The target is a bacterial phage associated protein.

Target sequence: MENGQRNKRFPLEKRIFYLEHSGRYLMICALSDYSQNKHTVVMANFIYPDEKTDWRNLDDLFNELVLEELQASFMDWYPTVEEAINRHLEDFS

Starting binder: MIDLEEIKRYLESLKKSKKEKFNITIDGESYRLSLSSIAKALFGAYAIINNPKLYEKASEEAREIAREILEKVKEVAEEEEKQ

Every structure and outcome here is computed, and what we call binding is the predicted quality of an interface, untested by experiment.

Round one makes S34R/K53R/K82A in the binder, and the predicted effect is positive. On the second strand, S34 only hydrogen-bonded to the target's D91. The longer, positively charged arginine forms salt bridges with the target's E90 and D91 and hydrogen-bonds to the backbone of its R87, despite the like charge there. Binder R53 keeps the salt bridge to target D60, position 82 makes no steady contact, and binder K21 loses its bridge to D91. R34 is the likeliest contributor, though it is not tested alone. All three mutations enter the running best.

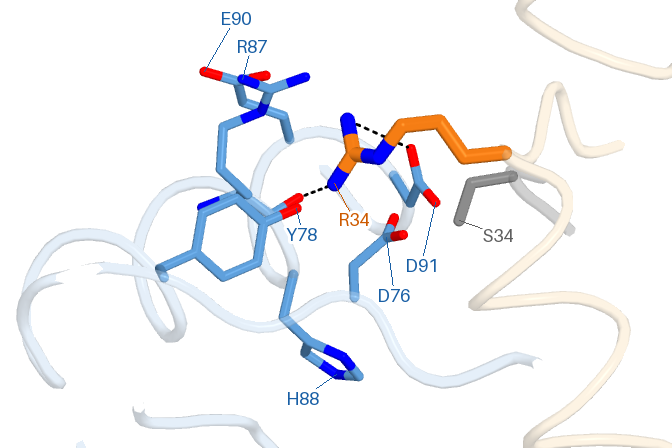
S34R near target R87, E90 and D91, with the old side chain in gray, the new one in orange and target residues in blue. Each close-up shows one of several predicted models, with close polar atoms joined by dashes; the text counts only contacts that most of the models share.

Round two tries L11I/E12D, and computed binding goes down sharply. Both original residues lie on the binder's first helix, against the target's F74. The variant cannot be placed reliably, so we have no new contacts to read. Isoleucine branches nearer the backbone and aspartate is shorter, so either might fit that ring less well.

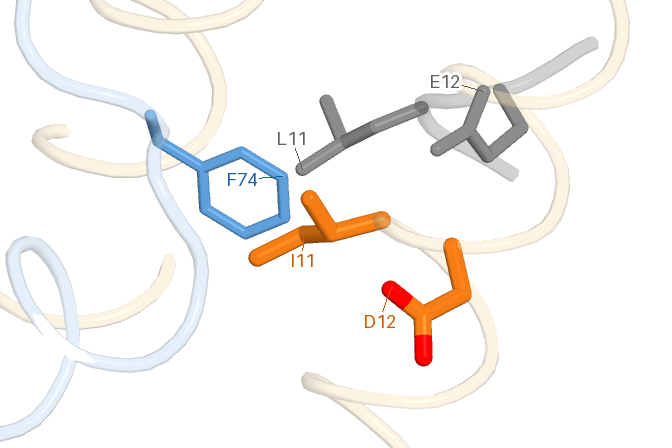
L11I/E12D beside target F74.

In round three, E12Q/K40P/K57Q is predicted to weaken binding greatly, and no dependable pose emerges. Binder K40, on the second helix, hydrogen-bonded to the target's H88 and to the backbone of its V41. Proline can do neither and tends to break helices. That makes it the natural suspect, but the binder's E12 and K57, which touched target F74 and N57 respectively, change as well.

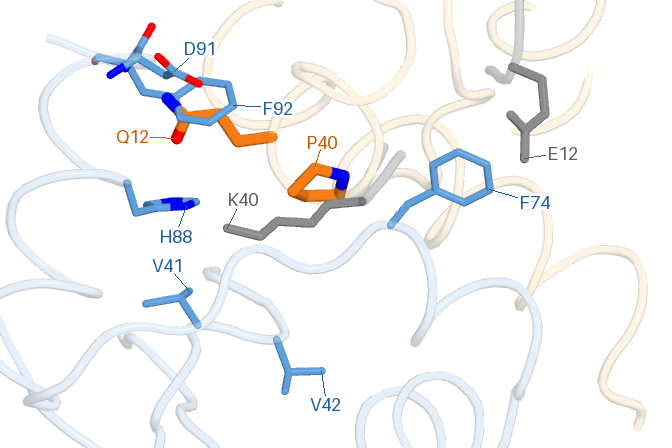
K40P and E12Q, laid onto the earlier design's pose, with target V41, F74 and H88.

Round four brings A39F/K57N, and the predicted effect is negative. The small A39, on the binder's second helix, rested against target F74, while K57, on the third, lay along target N57. One side chain grows and the other shortens and loses its charge. With the placement uncertain, we cannot tell which matters.

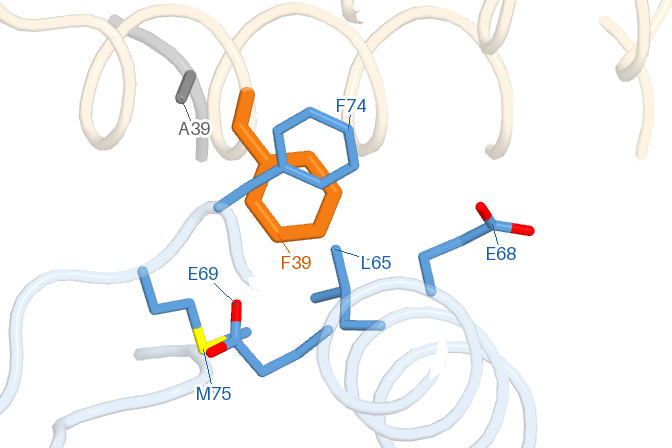
A39F near target E69, F74 and M75.

With A39F/F43M/L54I in round five, computed binding is essentially unchanged. Binder F39 now reaches the target's M75 as well as F74. However, M43 only grazes target L65, where the phenylalanine met E68, L70 and Q71. Binder I54 trades target D60 and L61 for N57, and binder L4 leaves target E68. Gains and losses may cancel, and the running best stays as it is.

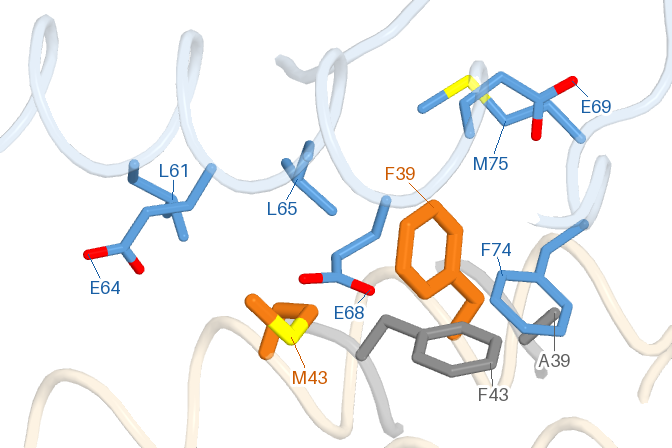
F43M and A39F with target L65, E68, F74 and M75.

Round six tests L11N/K40R, which is predicted to weaken binding a great deal and leaves the pose unresolved. Asparagine puts a polar amide where the binder's leucine covered target F74. Arginine keeps the charge at binder position 40, but its broad tip may not reproduce lysine's hydrogen bonds to target V41 and H88.

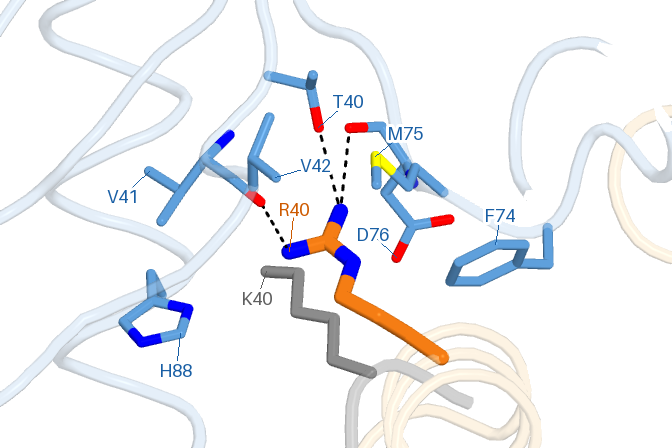
K40R near target V41, M75 and H88.

For round seven the mutations are L4V/E12S, and computed binding goes down. Both shorten side chains on the binder's first helix, where L4 touched target E68 and E12 touched target F74. Lost reach is a plausible explanation, although there is no trustworthy pose to confirm it.

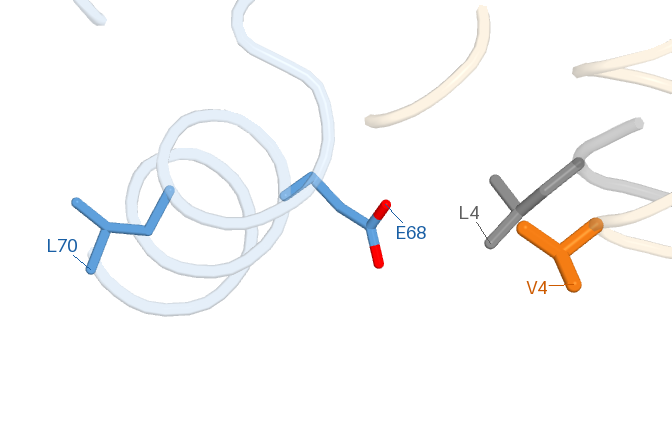
L4V beside target E68 and L70.

Round eight combines F43M/I48Y/R53Q, with a negative predicted effect and an uncertain placement. Glutamine cannot make the salt bridge from binder R53 to target D60. Methionine replaces the ring that lay against target E68, L70 and Q71, and tyrosine adds bulk at a binder position with no steady target contact. Their contributions cannot be separated.

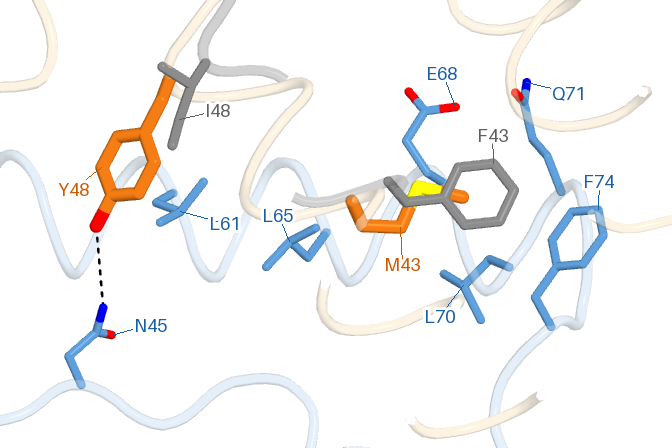
F43M and I48Y with target N45, L65, E68 and L70.

In round nine, L4V/R34D/K57N sends computed binding far down, again without a reliable pose. Binder R34 paired with the target's E90 and D91, and aspartate would face those acids with a negative charge of its own. Repulsion is a reasonable inference, but the other two mutations also appeared in earlier losses.

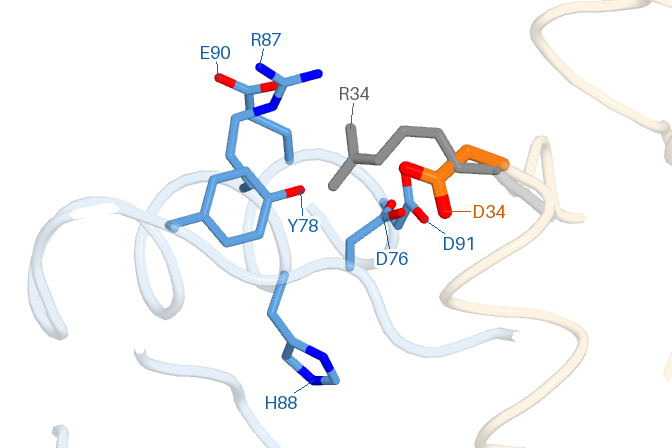
R34D, laid onto the earlier design's pose, near target R87, E90 and D91.

Round ten introduces L33K/S36L, and the predicted effect is strongly negative. Binder L33 sat against the target's D91 and F92, and binder S36 hydrogen-bonded to its D76. We now have a charge beside an aromatic ring and a greasy side chain beside an acid. Either mismatch could explain why the model finds no convincing placement.

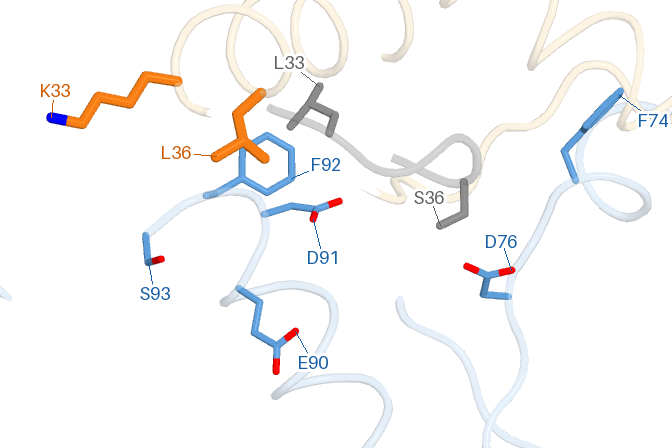
S36L and L33K, laid onto the earlier design's pose, with target D76, D91 and F92.

K8D/L33R/F43M, in round eleven, is predicted to weaken binding severely, and its contacts cannot be trusted. Aspartate shortens the binder side chain that touched target L70 and reverses its charge, while methionine again replaces the ring near target E68. Binder position 33 turns positive once more, and the repeated loss suggests that target F92 prefers a nonpolar neighbour.

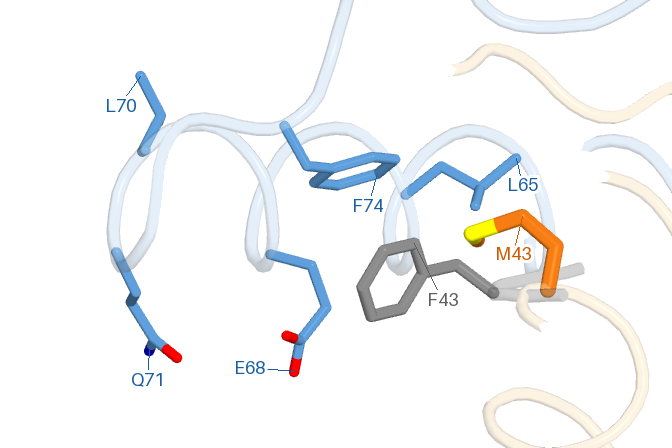
F43M near target E68, L70 and Q71.

Round twelve makes Y31K/F43Y, and computed binding goes down. On the binder's second strand, Y31 touched target F92, whereas the lysine holds no steady contact. Binder Y43 keeps target E68 but exchanges L70 and Q71 for F74. Binder R34 also loses its hydrogen bond to the backbone of target R87, so a looser grip around R87 and F92 may be the cost.

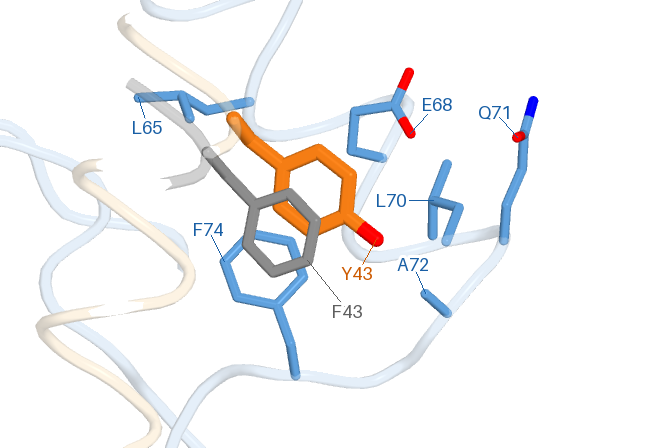
F43Y with target E68, L70, Q71 and F74.

Round thirteen tries R34Y/A39L/R53Y, and the predicted effect is large and negative. The tyrosines remove the binder charges that paired with target E90, D91 and D60, while leucine adds bulk beside target F74. No firm pose results, but losing salt bridges to such an acidic surface is a plausible cause.

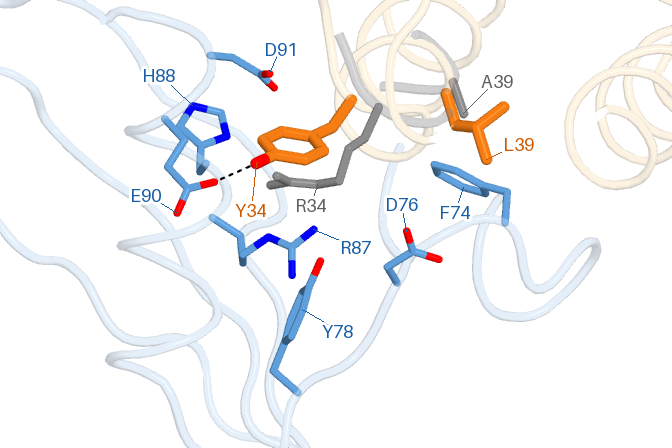
R34Y and A39L near target F74, E90 and D91.

In round fourteen, A39K/K57R is predicted to weaken binding. Lysine brings a charge to where the binder's alanine met target F74, and arginine enlarges the binder side chain beside target N57. The placement is uncertain, so neither can be singled out. Each replacement of binder K57 has come with a loss, though always alongside other mutations.

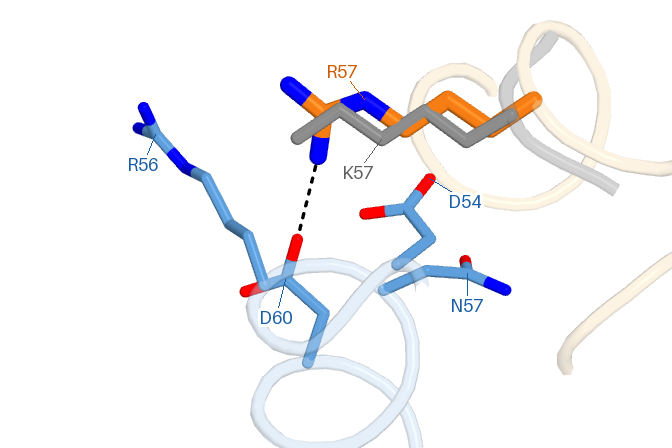
K57R near target D54, R56, N57 and D60.

Round fifteen tests K21R/R32N/F43M, and computed binding goes up. On the binder's first strand, K21 had only brushed target D91, and arginine restores a salt bridge there. Binder position 32 remains at the fringe of D91. M43 this time keeps the phenylalanine's contacts with target E68, L70 and Q71. Since F43M has also accompanied neutral and negative outcomes, the salt bridge is the more plausible source of the gain. This variant becomes the running best.

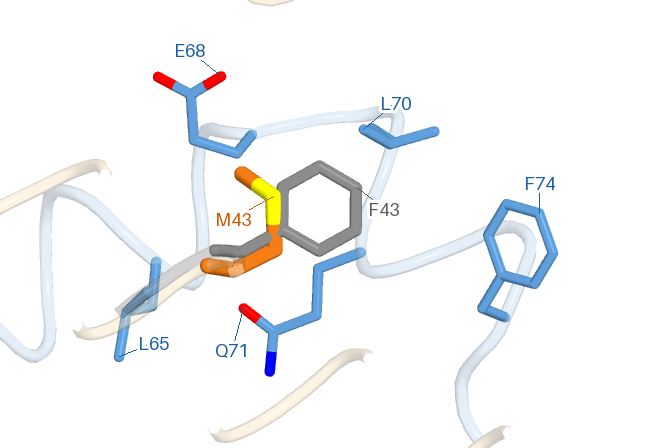
F43M against target E68, L70 and Q71.

Round sixteen brings K8Y/G44R, and the predicted effect is positive. Binder Y8 keeps the contact with target L70 and adds F74, a nonpolar pair well suited to an aromatic ring. Binder G44 scarcely reached target L65, but arginine extends to a hydrogen bond with target N45. Glycine is also a poor helix former, so replacing it may steady the second helix. Either mutation could be responsible, and both are carried forward.

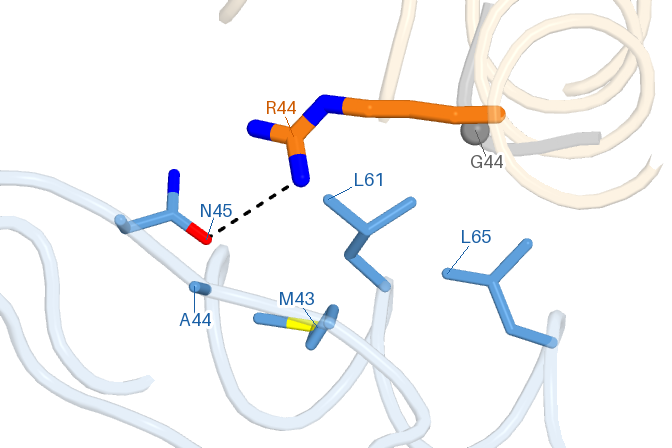
G44R near target N45, L61 and L65.

With L11F/L54H in round seventeen, computed binding drops steeply. Locally the changes look attractive: binder F11 adds target L70 to F74, and binder H54 hydrogen-bonds to target N57 and E64 while still touching D60 and L61. Elsewhere, the binder's E12 and L35 lose target F74, and its R21 loses a salt bridge to target E90. The new rings may shift the binder out of register, though the contacts do not fully explain so large a fall.

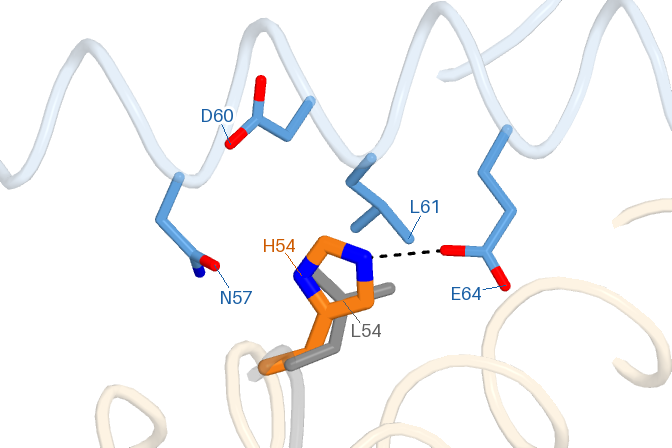
L54H among target N57, D60, L61 and E64.

In round eighteen, A39F/N51K is predicted to strengthen binding greatly, and both mutations are kept. Where the binder's alanine touched only target F74, phenylalanine spreads across E69, A72, F74 and M75, and binder K40 gains contact with M75 too. In a binder loop, N51 hardly met target E64, whereas lysine lies against it and forms a salt bridge. A39F brought no net gain in rounds four and five, so any benefit probably depends on the surrounding residues, and the lysine may account for much of this result.

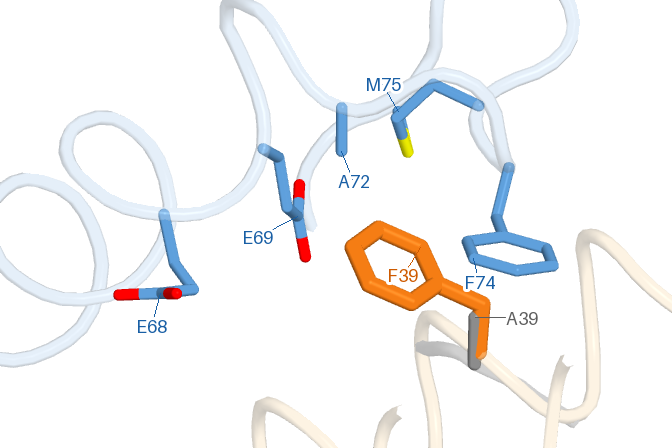
A39F with target E69, A72, F74 and M75.

That design is the overall best, with a confidently modelled interface and far stronger predicted binding than the start. It carries K8Y/K21R/R32N/S34R/A39F/F43M/G44R/N51K/K53R/K82A.

Final binder: MIDLEEIYRYLESLKKSKKERFNITIDGESYNLRLSSIFKALMRAYAIINKPRLYEKASEEAREIAREILEKVKEVAEEEEAQ

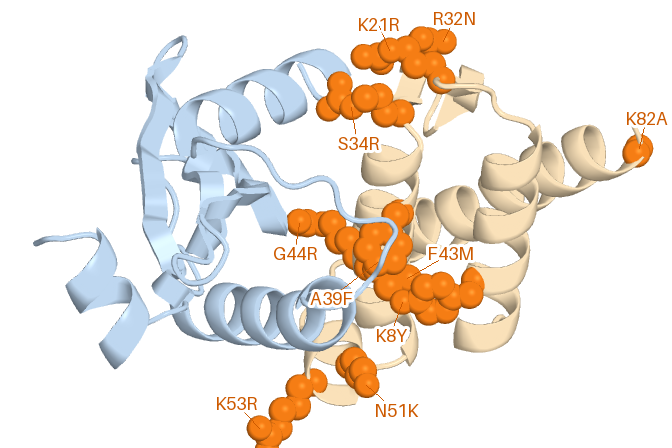
The whole final complex, with the target in pale blue, the binder in pale orange and side chains that differ from the start as orange spheres.

So what does this target want? The predictions favor close, largely nonpolar cover for its F74 and M75, supplied by the binder's Y8, L11, L35 and F39, with E12 alongside. They favor a hydrophobic binder residue at 33 against target F92, and leucine at 54 against target L61. The target's acids call for positive partners: arginines at binder positions 21 and 34 for E90 and D91, and lysines at 51 and 57 for E64 and D54. Hydrogen bonds complete the fit, from binder S36 to target D76, S37 to D91, K40 to V41 and H88, and R44 to N45.

The predictions disfavor losing the positive charge at binder position 34 or 53, putting a charge at 31 or 33, and replacing L11, E12, K40 or K57, even conservatively. Because every mutation arrives in company, these preferences remain inferences, and each new contact is best weighed against those it displaces.